User: The target is Transposase IS200-like domain-containing protein.

Target sequence: MDRQLAPEVREALLGRWEPLYRSQLHYLVTWSTRGRRPVLKDRHVRSLQQLVRQASDERGYTLVDVMVAADHVHVLLALKPSQSVATAVRELKGRSGLELLALHPELRVWLRGNLVWDERYAVETVSTARIERVRERLRALHAPPDELAAAS

Starting binder: MRFRFESPEAVERALRRENPEVAAELERFKAAVREDDDSPSLADVLNGFLQSLVARGLPDLVRRLLR

This is the structural model for those sequences.
């Protein structure tokens, strides 16, 4: 389980010295399905986790974790000072919605319109000391129903 | 965009007759929908499917099916 975090993710969480600075900038980003309807099935959840990771890798964002439920997504990011949170969210959220529909066109049966996501998103900072507690809480919220009931 | 049908069954039959490859896609689409516990109507399934064809750049096929 300690191997869940890639070495580069662990290094980003701890911060490393660049020539002029060291940074520990962590964000919990949240967005929901349109109308907060619980339209995402297990197959969509699995694909979204992969799509968000792929987009993060391609854009050079450090993805600490991604958690997907039937009606929302949590993304935990570690960003450099040169990286915009708004740009990262636009790219991860926008690409994931379009690519999800390309992979799972039947999702359109449950959508009221053409859009998977609500337009809004939420973002908050997370201190380095709180990262693991936040990850644990989010994983508990997205656990299989039997485990979620046992954990409460 | 939502499509209106007088007869969803007639649209499905026309598709099978006129474009068997796309009709096979519809059957895979229906199978994917059935994996879930929901039971959408044929009209809802066809709406989702036809919207997917438009998104793929096939609006002319959709217009022909809807006359």
């Amino acid at each position: 389980m300690d191997r869940q975090l890639a070495p580069e993710v662990r290094e980003a969480l701890l911060g490393r010295w660049e020539p002029l600075y060291r940074s520990q900038l962590h964000y919990l980003v949240t967005w929901s399905t349109r109308g907060r309807r619980p339209v995402l099935k297990d197959r969509h959840v699995r694909s979204l986790q992969q799509l968000v990771r792929q987009a993060s890798d391609e854009r050079g964002y450090t993805l600490v974790d991604v958690m997907v439920a039937a009606d929302h997504v949590h993304v935990l990011l570690a960003l450099k000072p040169s990286q915009s949170v708004a740009t990262a969210v636009r790219e991860l959220k926008g690409r994931s919605g379009l690519e999800l529909l390309a992979l799972h066109p039947e999702l359109r049966v449950w959508l009221r319109g053409n859009l998977v996501w609500d337009e809004r998103y939420a973002v908050e900072t997370v201190s380095t000391a709180r990262i693991e507690r936040v990850r644990e809480r989010l994983r508990a919220l997205h656990a299989p129903p039997d485990e979620l009931a046992a954990a409460s | 965009m939502r499509f209106r049908f007088e007869s969803p069954e007639a649209v499905e039959r026309a598709l099978r007759r006129e474009n068997p490859e796309v009709a096979a896609e519809l059957e895979r689409f229906k199978a994917a929908v059935r994996e879930d516990d929901d039971s959408p109507s044929l009209a809802d399934v066809l709406n989702g499917f036809l919207q997917s064809l438009v998104a793929r750049g096939l609006p002319d096929l959709v217009r022909r099916l809807l006359r």

Advisor: All structures and binding effects discussed here are predicted, not measured.

User: Does editing the binder's arginine 34 to tyrosine and serine 52 to threonine tend to improve or spoil binding?

Advisor: It is predicted to improve it, making this candidate the running best. Binder Ser52, in helix 3, only grazes target Pro105 and Arg108, whereas threonine packs against the proline and hydrogen-bonds to the arginine. Its extra methyl plausibly improves the fit, though Tyr34 may contribute despite lacking steady target contact.

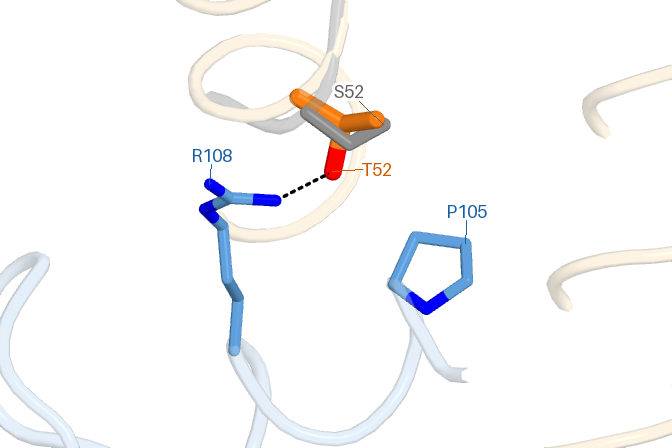
Serine 52 to threonine beside target Pro105 and Arg108, with the old side chain gray, the new orange and target residues blue. Throughout, dashed lines are the polar contacts of just the one model drawn; only those that persist from model to model count as bonds in the text.

User: Hypothetically, would alanine 32 to glycine, glutamine 51 to glutamate and alanine 55 to asparagine make this binder worse or better?

Advisor: Far worse, in the prediction. Binder Ala32 normally meets target Arg43 and Glu106, while binder Gln51 and Ala55 merely skim the surface. The candidate cannot be placed reliably, so its contacts are unknown; glycine may destabilize helix 2.

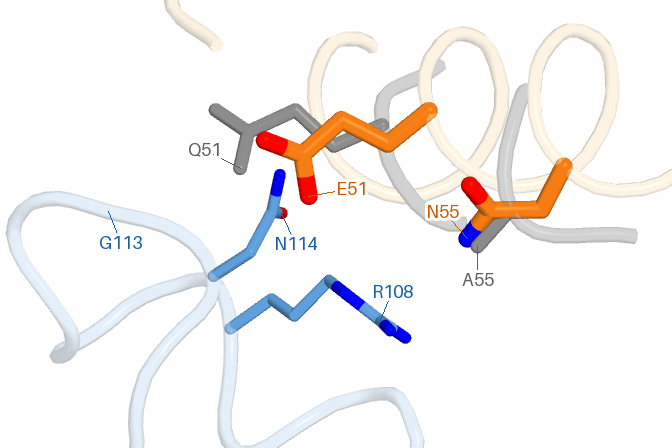
Glutamine 51 to glutamate and alanine 55 to asparagine, overlaid on the earlier pose near target Arg108, Gly113 and Asn114.

User: With phenylalanine 29 to tryptophan, alanine 32 to aspartate and aspartate 37 to tryptophan, is binding tightened or loosened?

Advisor: Greatly loosened, by the look of the prediction, which finds no dependable placement. Tryptophan may be too large where binder Phe29 fits against target Pro105, Glu106 and Val109, and binder Asp32 could repel that glutamate.

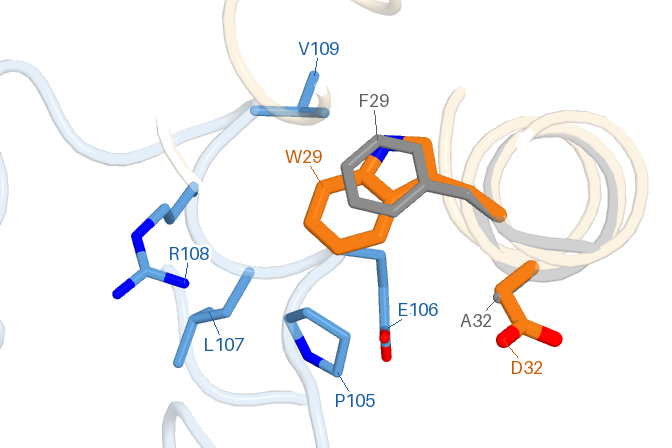
Phenylalanine 29 to tryptophan and alanine 32 to aspartate, overlaid on the earlier pose near target Pro105, Glu106 and Val109.

User: Tag this candidate better, worse or tie: phenylalanine 29 to leucine, aspartate 36 to glutamate and glycine 48 to proline.

Advisor: Worse, by a large predicted margin. Binder Leu29 keeps the same partners and Glu36 still pairs with target Arg43, but binder Ala32, Val33 and Thr52 each lose contacts. The new proline touches target Arg108 and Val109, yet may distort helix 3.

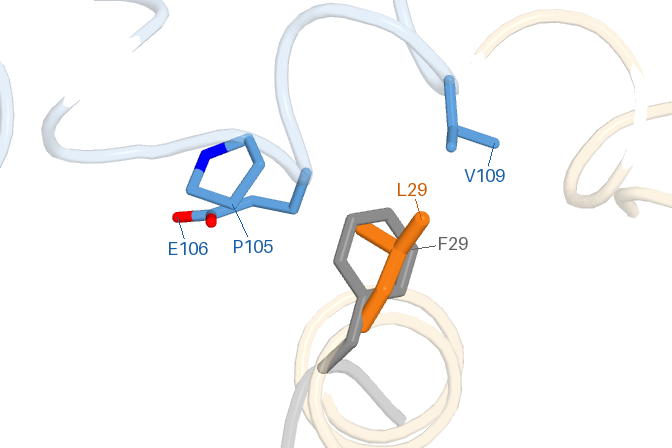
Phenylalanine 29 to leucine against target Pro105, Glu106 and Val109.

User: What would you expect from proline 40 to phenylalanine, aspartate 44 to valine and glutamine 51 to glutamate?

Advisor: Expect much weaker binding. Binder Phe40 reaches target Trp110 as well as Val109, but binder Val33 loses that tryptophan, and Ala32 its backbone hydrogen bond to target Arg43. Removing the rigid loop proline may shift helix 2. The other edited positions hardly touch the target.

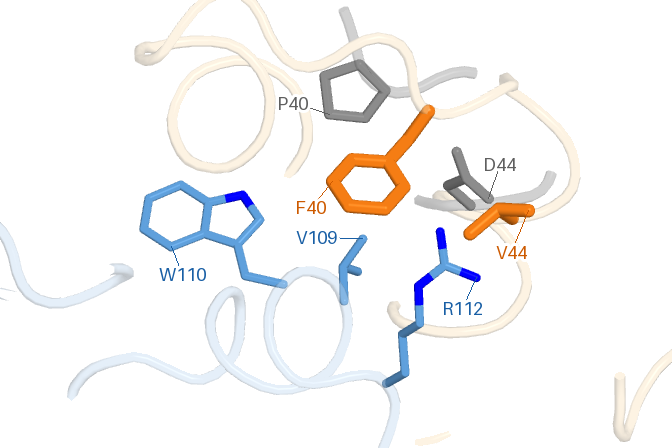
Proline 40 to phenylalanine and aspartate 44 to valine near target Val109, Trp110 and Arg112.

User: What is the expected outcome of asparagine 19 to aspartate, glutamate 21 to alanine and asparagine 47 to glutamine?

Advisor: Improved binding is expected, and all three edits join the running best. None of these binder positions steadily touches the target before or after, so contacts do not explain the gain.

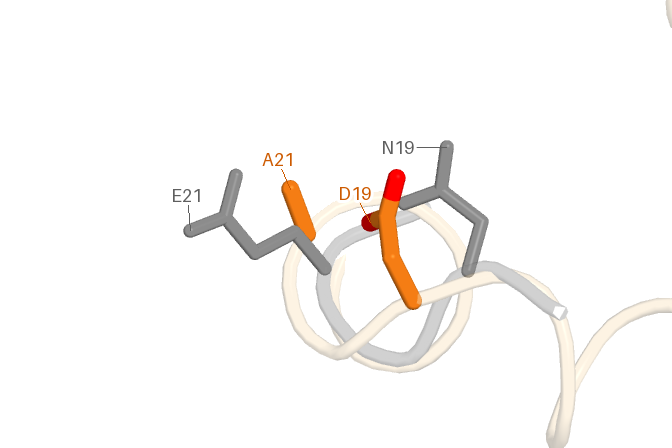
Asparagine 19 to aspartate and glutamate 21 to alanine, with the old binder overlaid on the new pose and no target residue nearby.

User: Do phenylalanine 29 to glycine and glutamate 35 to glutamine tend to improve or spoil binding?

Advisor: They are predicted to spoil it badly, leaving no trustworthy pose. Glycine removes the ring covering target Pro105, Glu106 and Val109, while glutamine removes the charge that pairs binder Glu35 with target Arg43. Either loss could matter.

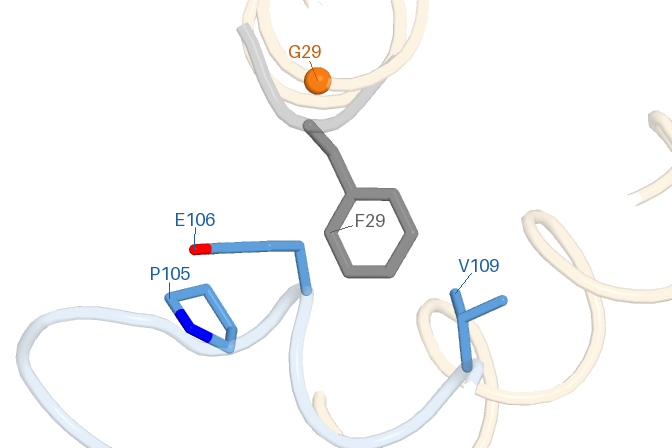
Phenylalanine 29 to glycine, overlaid on the earlier pose near target Pro105, Glu106 and Val109.

User: Would glutamate 35 to tryptophan and threonine 52 to leucine make the binder worse or better?

Advisor: Much worse, as modelled. Binder Trp35 only brushes target Arg43, giving up the salt bridge. Binder Leu52 rests against target Pro105 and Arg108 but lacks threonine's hydrogen-bonding hydroxyl. Hydrophobic bulk seems a poor replacement for these polar interactions.

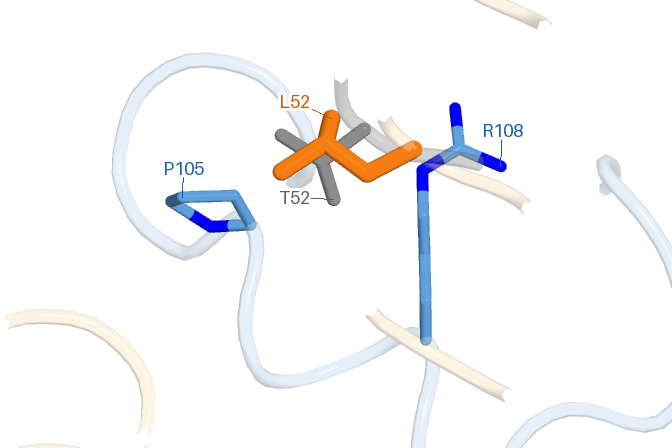
Threonine 52 to leucine beside target Pro105 and Arg108.

User: With alanine 32 to tyrosine, aspartate 36 to asparagine and aspartate 37 to glycine, is binding tightened or loosened?

Advisor: Sharply loosened, the prediction suggests. Binder Asp36 lies against target Lys41 and forms a salt bridge with Arg43; neutral asparagine loses both and meets target Trp110 instead. Binder Tyr32 contacts target Arg43 and Glu106 without alanine's backbone hydrogen bond. The lost charge is a plausible cause, though glycine could also slacken the loop.

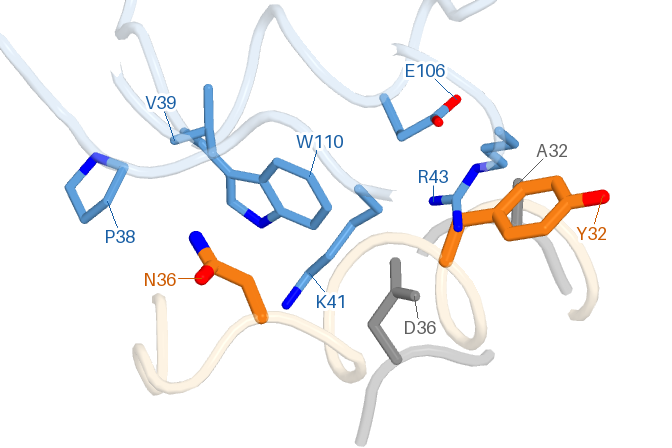
Alanine 32 to tyrosine and aspartate 36 to asparagine near target Lys41, Arg43, Glu106 and Trp110.

User: Better, worse or tie: arginine 13 to alanine with alanine 32 to threonine?

Advisor: Better, as predicted, so this becomes the running best. Binder Thr32 stays against target Glu106, and binder Asp37 now packs against target Trp110. However, target Arg43 loses its bonds to binder positions 32 and 35, and position 13 has no steady contact either way. The contacts do not clearly explain the gain or which edit supplies it.

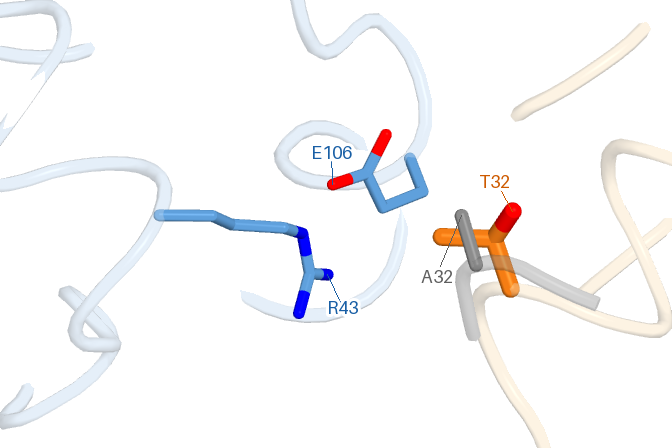
Alanine 32 to threonine beside target Arg43 and Glu106.

User: What would you expect from proline 8 to alanine and aspartate 38 to proline?

Advisor: Expect roughly unchanged binding, so neither edit is kept. These binder positions, in helix 1 and a loop, make no lasting target contact before or after.

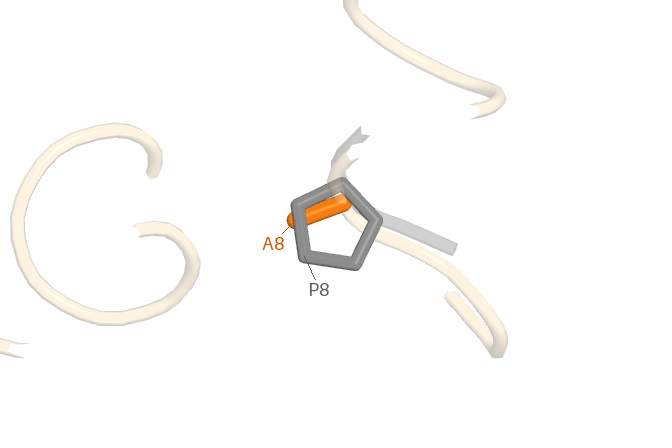
Proline 8 to alanine, with no target residue nearby.

User: What is the expected outcome of aspartate 37 to phenylalanine, proline 40 to tyrosine and glutamine 51 to histidine?

Advisor: Greatly diminished binding is expected, despite added contacts. Binder Phe37 spreads across target Val39, Lys41 and Trp110, binder Tyr40 hydrogen-bonds to target Arg37 and the Trp110 backbone, and binder His51 bonds to target Asn114. Binder Val33 trades its packing against target Trp110 for a backbone hydrogen bond, so the rings may displace a better fit.

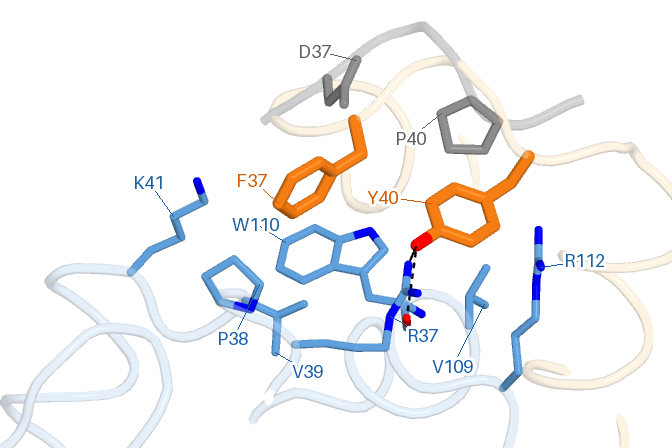
Proline 40 to tyrosine and aspartate 37 to phenylalanine near target Arg37, Val39, Lys41 and Trp110.

User: Do alanine 13 to arginine, threonine 32 to arginine and threonine 52 to alanine tend to improve or spoil binding?

Advisor: They tend to spoil it, as computed. Binder Arg32 brings a like charge near target Arg43, and binder Ala52 gives up the packing against target Pro105 and the hydrogen bond to Arg108. Both could hurt; the binder's restored Arg13 has no steady contact.

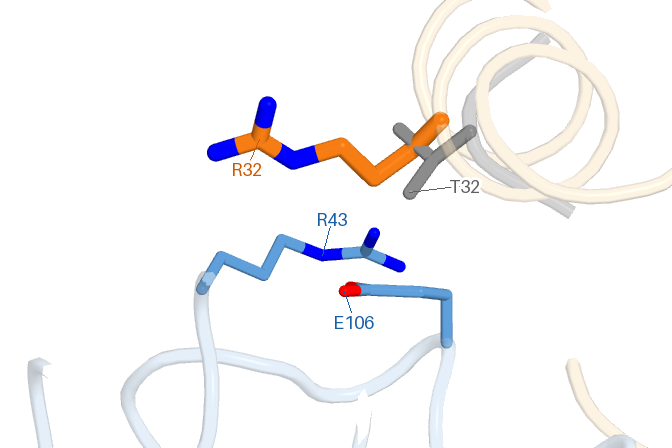
Threonine 32 to arginine beside target Arg43 and Glu106.

User: Hypothetically, would valine 45 to isoleucine and glutamine 51 to glutamate make the binder worse or better?

Advisor: Neither, by prediction, and the running best stands. Before and after, binder position 45 only grazes target Val109, and position 51 skims target Arg108, Gly113 and Asn114. This suggests that binder Glu51 is not the main problem in the earlier candidates carrying it.

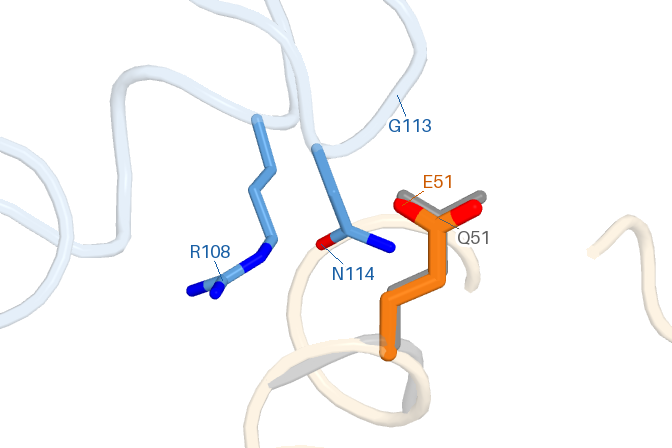
Glutamine 51 to glutamate near target Arg108, Gly113 and Asn114.

User: With valine 33 to isoleucine and glutamine 51 to serine, is binding tightened or loosened?

Advisor: Loosened considerably, as modelled. Binder Ile33 keeps target Val109 and Trp110 and adds Glu106, while binder Ser51 stays peripheral. The contacts offer no clear explanation, though position 33 may have little room for another carbon.

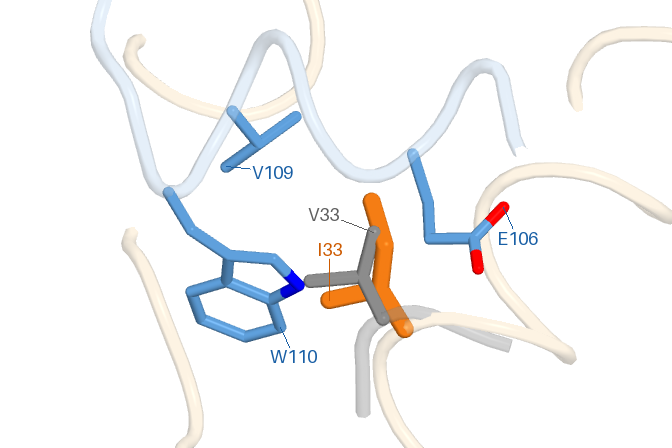
Valine 33 to isoleucine against target Glu106, Val109 and Trp110.

User: Tag aspartate 37 to leucine with glutamine 51 to asparagine as better, worse or tie.

Advisor: Worse, with a large predicted drop. Binder Leu37 loses aspartate's contact with target Trp110, which binder Asp36 picks up, perhaps reflecting a rearranged loop. Binder Asn51 gains a hydrogen bond to target Asn114, but neither edit's effect is isolated.

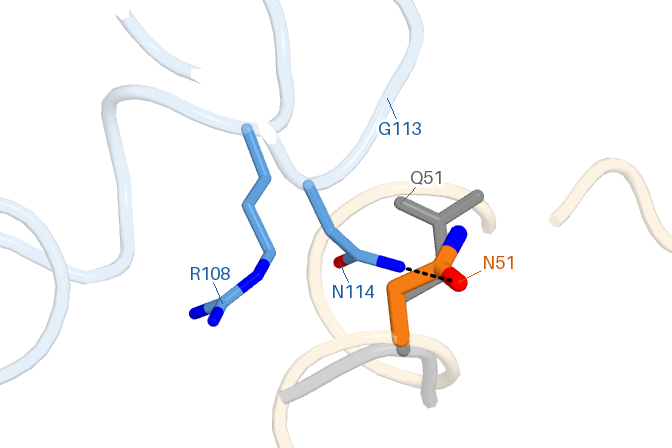
Glutamine 51 to asparagine near target Arg108, Gly113 and Asn114.

User: What would you expect from aspartate 36 to valine, glutamine 51 to glutamate and threonine 52 to phenylalanine?

Advisor: Expect far weaker binding, with no reliable placement. Valine cannot reproduce binder Asp36's salt bridge to target Arg43, nor phenylalanine binder Thr52's hydrogen bond to target Arg108, so the candidate probably loses polar anchors on both helices.

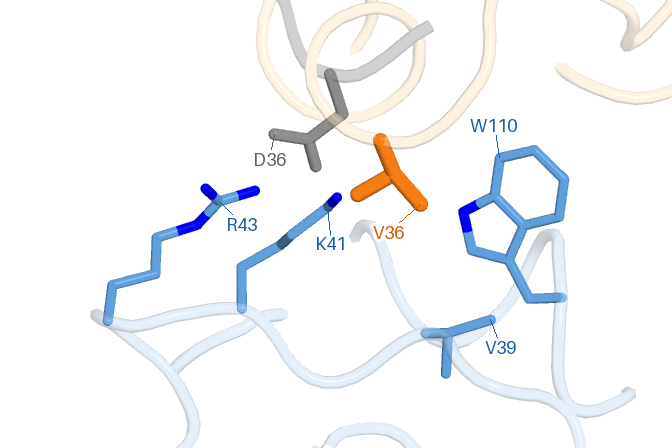
Aspartate 36 to valine near target Val39, Lys41, Arg43 and Trp110.

User: What is the expected outcome of valine 33 to phenylalanine and threonine 52 to glutamine?

Advisor: Much diminished binding is predicted. Binder Phe33, like isoleucine, adds contact with target Glu106 and may crowd the site, as binder Asp37 loses target Trp110. Binder Gln52 keeps target Pro105 but, although polar, misses the hydrogen bond to Arg108.

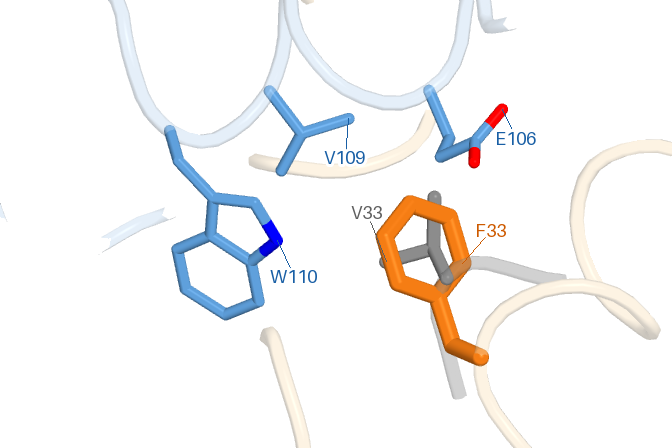
Valine 33 to phenylalanine against target Glu106, Val109 and Trp110.

User: Do proline 40 to phenylalanine, glutamine 51 to glutamate and leucine 58 to aspartate tend to improve or spoil binding?

Advisor: They are predicted to spoil it. Binder Phe40 adds target Arg112, but binder Val33 and Asp37 stop packing against target Trp110, and the salt bridge to target Arg43 passes from binder Asp36 to Glu35. The ring may again shift the interface; the other edited positions make little or no contact.

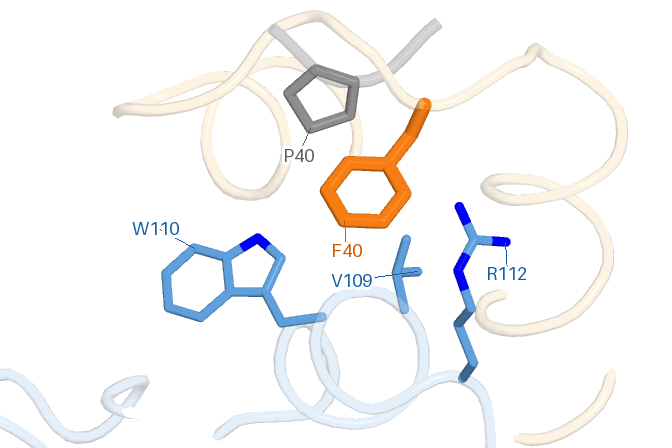
Proline 40 to phenylalanine near target Val109, Trp110 and Arg112.

User: Which design is best overall, and what does this target want?

Advisor: The best overall is: MRFRFESPEAVEAALRREDPAVAAELERFKATVYEDDDSPSLADVLQGFLQTLVARGLPDLVRRLLR

It carries arginine 13 to alanine, asparagine 19 to aspartate, glutamate 21 to alanine, alanine 32 to threonine, arginine 34 to tyrosine, asparagine 47 to glutamine and serine 52 to threonine. Its predicted binding is far better than the starting binder's, with a confidently modelled interface.

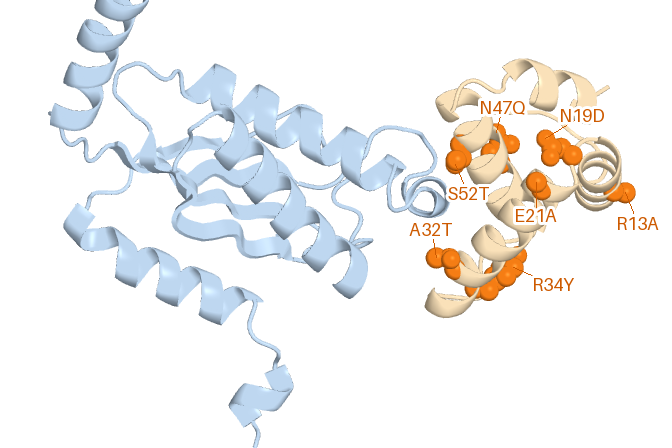
The final complex, with the target pale blue, the binder pale orange and side chains that differ from the start as orange spheres.

The predictions favor close hydrophobic packing on the target helix bearing Pro105, Val109 and Trp110, supplied by the binder's aromatic Phe29, compact Val33 and rigid Pro40. Around that core, they favor an acidic binder Asp36 facing target Lys41 and Arg43, a short Asp37 against target Trp110, a small Thr32 against target Glu106, and Thr52, which both packs against target Pro105 and hydrogen-bonds to Arg108.

They disfavor candidates that resize binder Phe29, enlarge Val33, neutralize Asp36, lose Thr52's hydrogen bond, charge position 32, put large hydrophobic residues at 37 or 40, or introduce glycine or proline into the contacting helices. Because the edits come in groups, these preferences are inferences, but added contacts alone do not ensure better predicted binding.